The binder covers a mixed surface on a bacterial luciferase-like domain-containing protein: a charged helix, a loop carrying tryptophan and leucine, and a more hydrophobic patch where a strand meets the end of another helix. The binder is a nanobody, numbered sequentially along its chain rather than by an antibody scheme. Every statement about binding comes from a prediction of the interface, so structures and outcomes alike are computed, not measured.

Target: MEQLGKTTRPIGIHSPGFVATTDAEAQETLWPHYQTMFGRLGRERGWLPTTKDRYLEEIHHGSLYVGSPETVAKKIATTMRDLKIQRFDMKYSTGPVPHQALLTCIQLYGEKVIPMVHELLKA

Starting binder: EVQLVESGGGLVQAGGSLRLSCAASGSLRLMRYLGWYRQAPGKQRVVVASISRSGFIEYSNSVKGRFTISRDNAKNTVYLQMNSLKPEDTAVYYCWLLDFNDIEYWGQGTQVTVSS

Co-folded model of the target and the binder:
Amino acid sequence: MEQLGKTTRPIGIHSPGFVATTDAEAQETLWPHYQTMFGRLGRERGWLPTTKDRYLEEIHHGSLYVGSPETVAKKIATTMRDLKIQRFDMKYSTGPVPHQALLTCIQLYGEKVIPMVHELLKA
Amino acid sequence: EVQLVESGGGLVQAGGSLRLSCAASGSLRLMRYLGWYRQAPGKQRVVVASISRSGFIEYSNSVKGRFTISRDNAKNTVYLQMNSLKPEDTAVYYCWLLDFNDIEYWGQGTQVTVSS
Repeated sequence: MEQLGKTTRPIGIHSPGFVATTDAEAQETLWPHYQTMFGRLGRERGWLPTTKDRYLEEIHHGSLYVGSPETVAKKIATTMRDLKIQRFDMKYSTGPVPHQALLTCIQLYGEKVIPMVHELLKA
Repeated sequence: EVQLVESGGGLVQAGGSLRLSCAASGSLRLMRYLGWYRQAPGKQRVVVASISRSGFIEYSNSVKGRFTISRDNAKNTVYLQMNSLKPEDTAVYYCWLLDFNDIEYWGQGTQVTVSS
């Protein structure tokens, strides 16, 4: 039935992201595809039009994990500490990103980002 | 679970001002945006203003220069100062919260009526 008292369920997030060799490459590669996807969603949800300023705000301070492996790993670790979450999953199929760029992103995420996040959270 | 409670709506003459308040409570750890939507009779609910966790602010074009969104983090309260009100601002105003998992939470709404 209903749980009494405080919940102990793990808190996690599933957030969009994109990893490339450098921050600039990641941001530039994703931007046109982000516009396409979130432009459509914004019209359906009554949101303001997607702008470069909001894109960068989401990357720097929001729920968009875009950059080099180092930048993305640091942001994930910071997010997990600040929001006190126990689980993070990247959603890297945001927009119609070219297949090669997506495969590279998946490889960098598994090979570099995930181990780096584990090391950062040990400290 | 998030709860949002609006206050400050009412009847005002064109050219007047109102200040809306929204107290947020509950599980706010994942909050990403707070803001205000409005719904006029027979219309779609649309954004008026939003403020991000970091303080990034956006307004719809129809209210820029007349409305100001602000937040008091200590009280978990977001405000909408509405100046130079027009009859077309007449609507139910809803407090809105968006979290890091893209879950939206809504208040029950407060009526703002602007008479000519």

Each mutant is compared with its parent, the best design so far. Changes are always in the binder.

## Mutant 1: R32K, F56Y, E58R

Binder R32 forms a salt bridge with target E58, and binder F56 lies against target D53, R54 and E57. The binder's own E58 pairs with target R54. Relative to the parent, these changes make a far poorer predicted binder.

K32 loses its salt bridge, and Y56 shifts toward target H61. R58 reaches target E57 and E58 but puts a positive charge beside target R54. Repulsion may contribute, though no change is isolated.

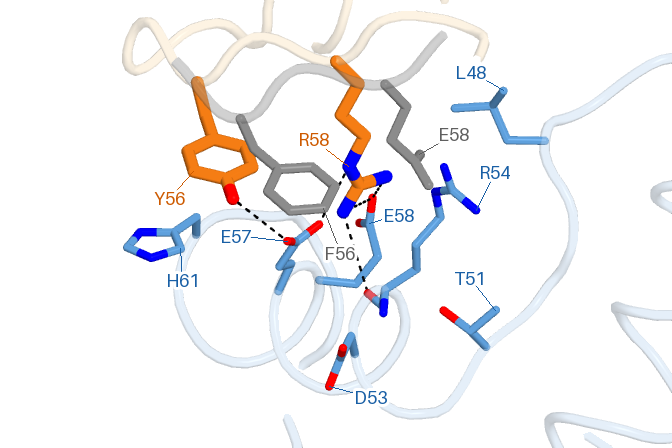
E58R and F56Y near target R54, E57, E58 and H61, with old side chains gray, new ones orange and target residues blue. These views use one predicted model apiece and draw its polar contacts as dashes; the text goes by what most predictions agree on, which may be fewer bonds.

## Mutant 2: L30W, E104D

L30, in CDR1, rests on target I13 and L83, while E104, in CDR3, only grazes target R45 and W47. According to the prediction, this mutant binds better, and it becomes the parent.

W30 extends the packing to target P10 and I85 and hydrogen-bonds to the backbone of target L83. D104 forms a salt bridge with target R45, and the binder framework gains hydrogen bonds to the target backbone nearby. Either change could account for the gain.

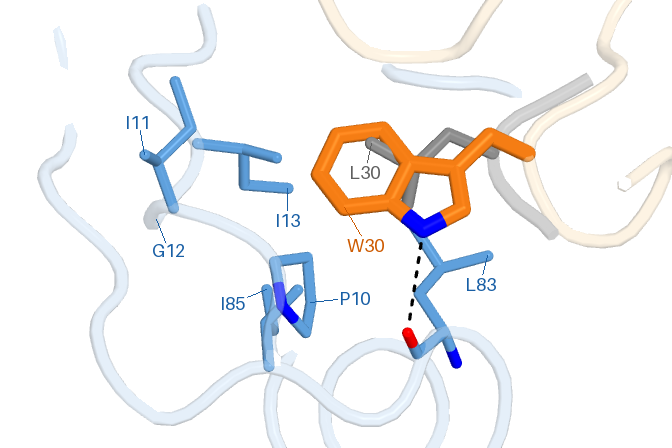
L30W among target P10, I13, L83 and I85.

## Mutant 3: D102L

D102, in CDR3, makes only glancing contact with target R45. The computed verdict on D102L is reduced binding.

The leucine reaches target F38, and its backbone bonds to target R45. Elsewhere, binder R29 loses target D82 and K84, and binder S52 loses its bond to target E57. These losses may outweigh the local gain.

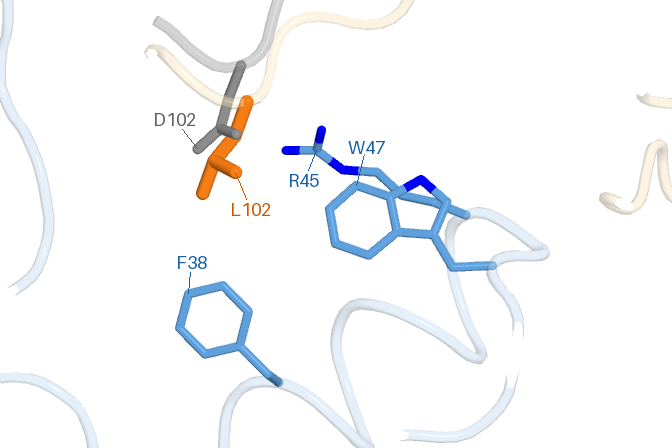
D102L beside target F38, R45 and W47.

## Mutant 4: F56R

F56, in CDR2, lies along target D53, R54 and E57 on the charged helix. The model reports severely impaired binding for F56R.

The arginine forms a salt bridge with target D53, but neither it nor binder E58 now packs against target R54. In this parent, the new charge pair apparently fails to repay the lost packing.

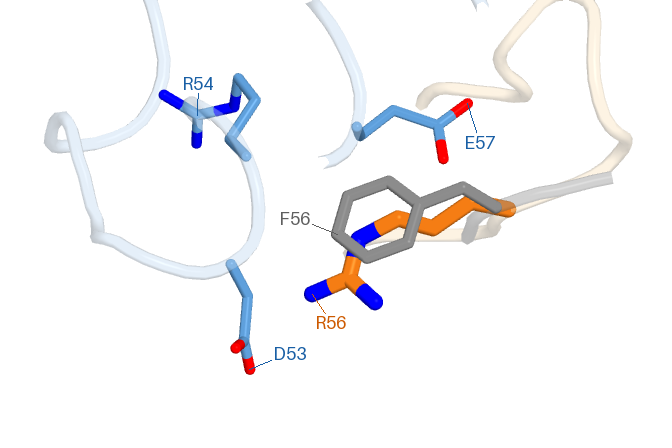
F56R against target D53, R54 and E57.

## Mutant 5: S54N

S54, in CDR2, hydrogen-bonds to target E57 and touches target H61. Compared with the parent, S54N gives a poorer predicted binder.

The asparagine bonds to target H61 instead, and binder W30 loses its packing against target L83. The short serine hydroxyl may be better placed to meet the target's carboxylate.

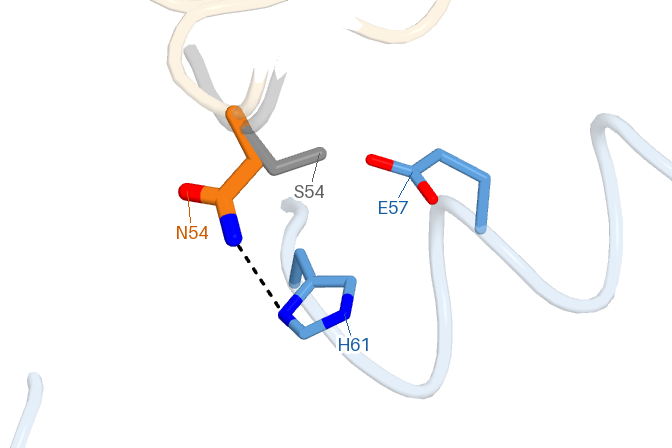
S54N beside target E57 and H61.

## Mutant 6: W96V

W96, at the base of CDR3, just brushes target W47. The W96V mutant is predicted to bind far worse than the parent.

No reliable pose emerges, and so light a contact does not explain the loss. The large ring may support CDR3 or the neighboring framework surface.

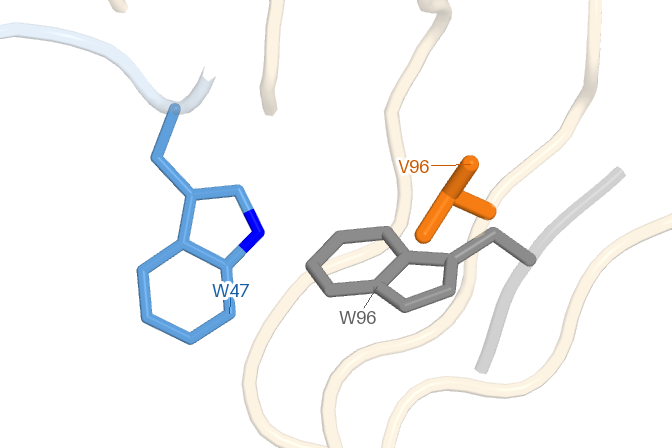
W96V near target W47.

## Mutant 7: Y33E

Y33, in CDR1, lies against target E58 and hydrogen-bonds to it. The modelled verdict on Y33E is greatly reduced binding.

The binder can no longer be placed with confidence. The change removes both a ring and a hydrogen-bond donor, and probably sets one negative charge against another.

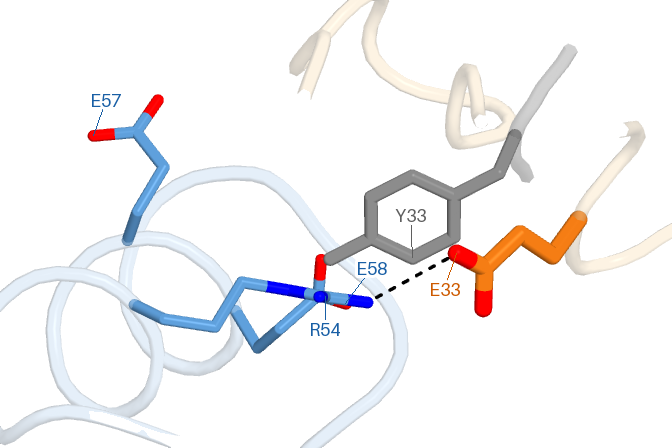
Y33E near target R54, E57 and E58.

## Mutant 8: W30L, F100R

W30 covers target P10, I13, L83 and I85, while F100, in CDR3, sits on target G62, S63 and L83. For this pair, the model returns essentially unaltered binding, and the parent stays.

L30 keeps only target I13 and L83. R100 still packs against target S63 and L83 and adds a hydrogen bond to target Y65, so its long side chain may partly replace the ring. The changes could each be neutral or could offset one another.

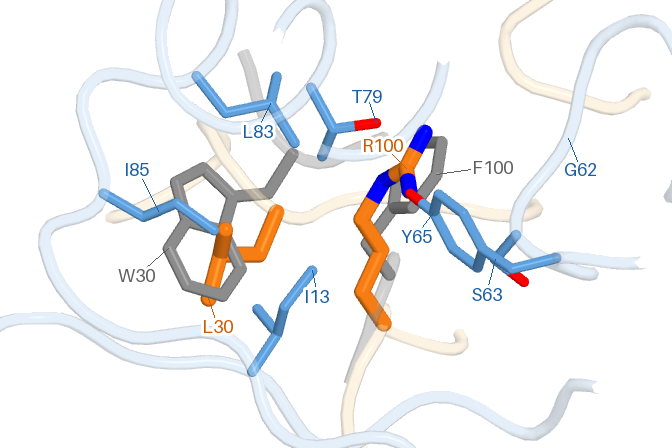
F100R and W30L around target I13, S63, Y65 and L83.

## Mutant 9: R29K

R29, in CDR1, lies across target D82, L83 and K84 at the end of a helix. Relative to the parent, R29K makes the nanobody a poorer binder in the model.

The lysine holds no lasting contact. Since the charge is preserved, arginine's reach and flat guanidinium group are the likelier assets.

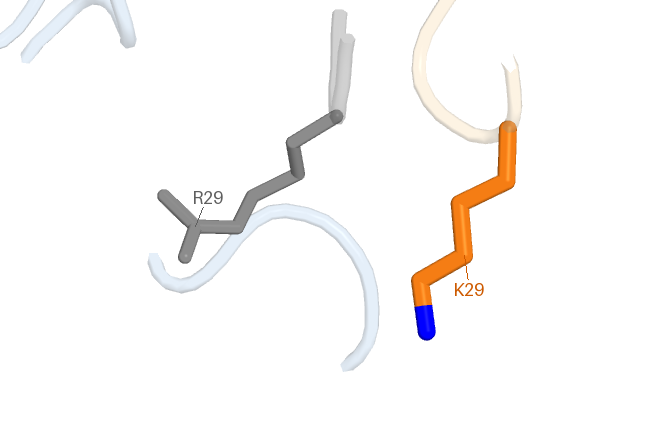
R29K, with the old binder laid onto the new pose and no target residue close enough to draw.

## Mutant 10: Y33Q, S54N, D102S

Y33 and S54 hydrogen-bond to target E58 and E57 respectively, and D102 skims target R45. The prediction has this mutant binding far worse than the parent.

It yields no dependable pose. S54N is already unfavorable alone, and losing the tyrosine plausibly adds to the damage, but the shares cannot be separated.

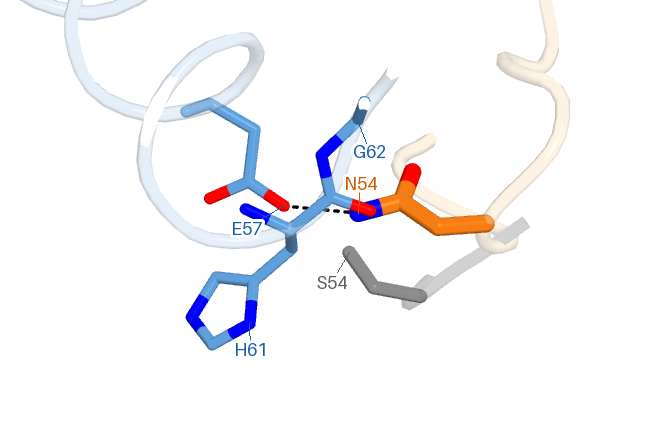
S54N near target E57, H61 and G62.

## Mutant 11: Y59I, F100V

Y59, in CDR2, hardly reaches target L48, whereas F100 packs against target G62, S63 and L83. The predicted verdict on the pair is reduced binding.

I59 remains peripheral. V100 trades the ring's contacts for target I13, and binder R32 loses its bond to target S63. Valine is probably too small for this site, although Y59I may also contribute.

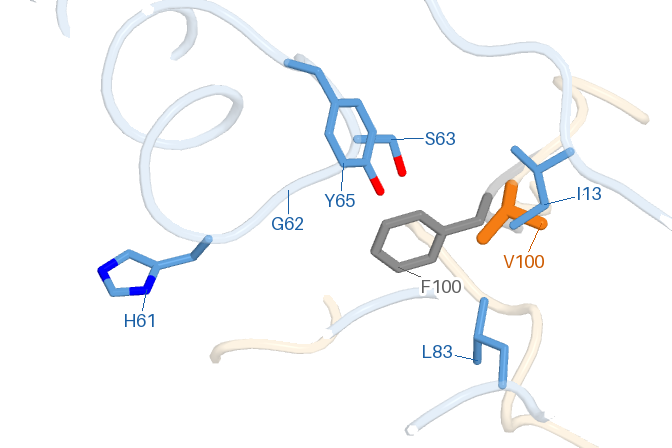
F100V among target I13, G62, S63 and L83.

## Mutant 12: Y33I

Y33 offers both its ring and its hydroxyl to target E58. The model's output for Y33I is strongly impaired binding.

The isoleucine scarcely meets that glutamate, and binder R29, W30 and F100 each lose some packing. Hydrophobic bulk alone seems insufficient here, which suggests that the trouble with Y33E goes beyond charge.

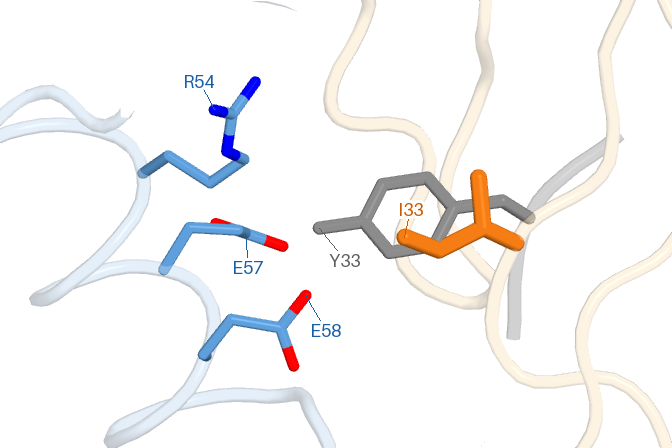
Y33I near target R54, E57 and E58.

## Mutant 13: F100W

F100 spans target G62 and S63 in a loop and target L83 on a helix. Against the parent, F100W makes a better predicted binder, and it is carried forward.

The tryptophan keeps those contacts, adds target I13 and T79, and hydrogen-bonds to target Y65. Its larger ring probably fills the site more completely, while supplying a donor that phenylalanine lacks.

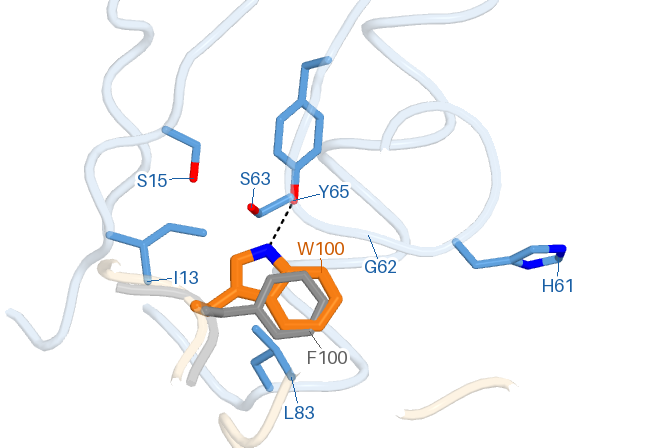
F100W among target I13, G62, S63, Y65 and L83.

## Mutant 14: S50A, F56R, I103R

S50 in CDR2 and I103 in CDR3 have no persistent target contact, while F56 rests on target D53, R54 and E57. According to the prediction, this mutant binds better, and all three changes pass into the parent.

A50 packs against target W47, and R103 still makes no lasting contact. R56 forms salt bridges with both target D53 and E57, despite the like charge of target R54 nearby. F56R alone is strongly disfavored in the earlier parent, so context appears to matter. The alanine packing or the added salt bridge may help, but neither is isolated.

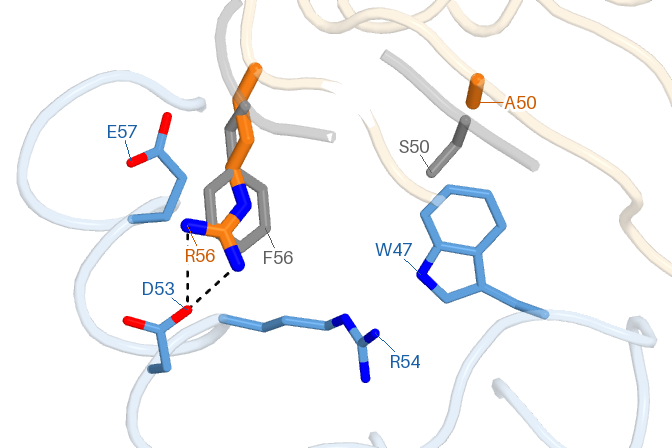
F56R and S50A with target W47, D53, R54 and E57.

## Mutant 15: R29D, R32V

R29 touches target L83 and K84, while R32 pairs with target E58 and hydrogen-bonds to target S63. The computed verdict is sharply reduced binding.

No trustworthy pose remains. Removing both arginines and adding an acid probably suits this partly acidic surface poorly, though either change could dominate.

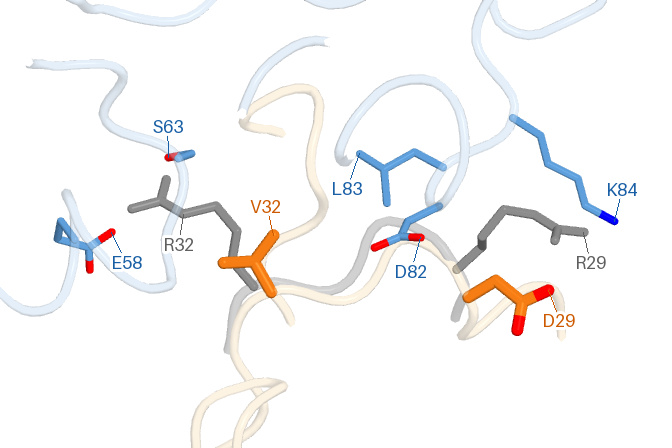
R29D and R32V, with the mutant laid onto the parent's pose, near target E58, S63, D82, L83 and K84.

## Mutant 16: N101Y

N101, in CDR3, hydrogen-bonds to the backbone of target G12 and H14 and touches target I13. The model shows heavily impaired binding for N101Y.

The tyrosine keeps target G12 and I13 but loses the bond to target H14. Binder W30 also loses target I13 and its bond to target L83. A compact amide can both donate and accept along a strand, whereas the bulky ring probably displaces its neighbors.

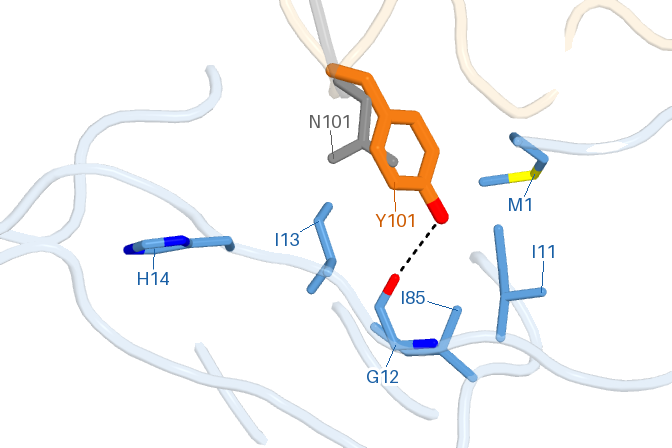
N101Y beside target G12, I13 and H14.

## Mutant 17: W30L

W30 contacts target I13, L83 and I85 and bonds to the L83 backbone. Relative to the parent, W30L makes a roughly equivalent predicted binder, and W30 stays.

The leucine retains target I13 and L83, which seems to be enough. This hints that E104D matters in mutant 2, although the backgrounds differ.

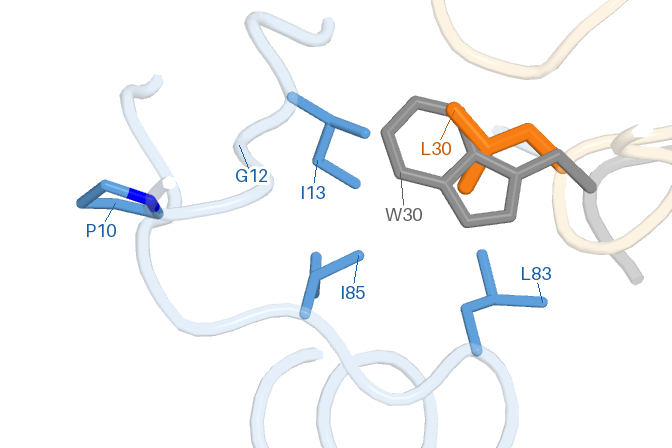
W30L among target P10, I13, L83 and I85.

## Mutant 18: W100F

W100 touches target I13, G62, S63, T79 and L83 and bonds to target Y65. The W100F mutant is predicted to bind worse than the parent.

The phenylalanine loses only target T79 and Y65, which supports the idea that tryptophan's extra reach and hydrogen bond underlie its advantage.

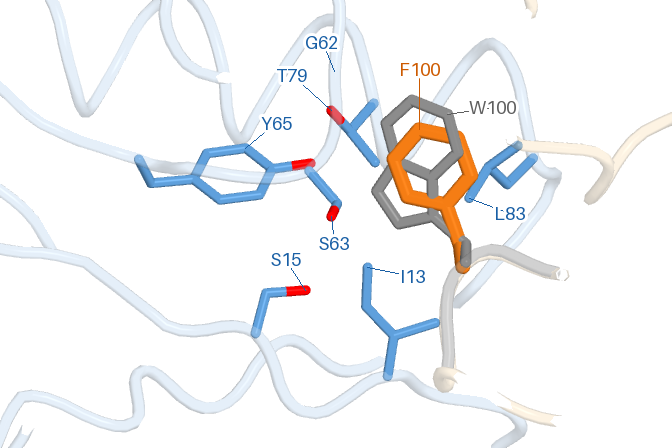
W100F among target I13, S63, Y65, T79 and L83.

## The final design and what the target favors

The best design is mutant 14, which is predicted to bind far better than the start and has a confidently modelled interface. It carries L30W, S50A, F56R, F100W, I103R and E104D.

Final binder: EVQLVESGGGLVQAGGSLRLSCAASGSLRWMRYLGWYRQAPGKQRVVVAAISRSGRIEYSNSVKGRFTISRDNAKNTVYLQMNSLKPEDTAVYYCWLLDWNDRDYWGQGTQVTVSS

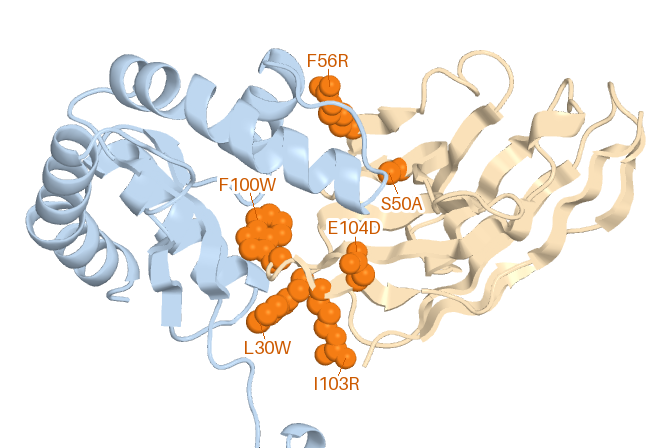
The final complex, with the target pale blue, the binder pale orange and side chains that differ from the start as orange spheres.

On the hydrophobic patch around target I13 and L83, the predictions favor tryptophan at binder position 100, where it packs broadly and bonds to target Y65. Binder position 30 accepts leucine or tryptophan. Beside these, the predictions prefer asparagine at 101 for the target backbone and arginine at 29 for the helix end.

Along the charged helix, they favor binder Y33 facing target E58 and binder S54 facing target E57. The salt bridges from binder R32 and E58 look worth keeping, though both are changed only in combination. Arginine at binder position 56 is supported only alongside A50, W100 and R103.

At the loop around target W47, the favored binder keeps W96 and its framework contacts, with A50 against the target's ring and D104 paired with target R45.

The predictions argue against shrinking binder positions 96 or 100, replacing Y33, enlarging 54 or 101, or putting leucine at 102. They also caution against treating a new salt bridge as a sure gain or a lightly contacting residue as dispensable.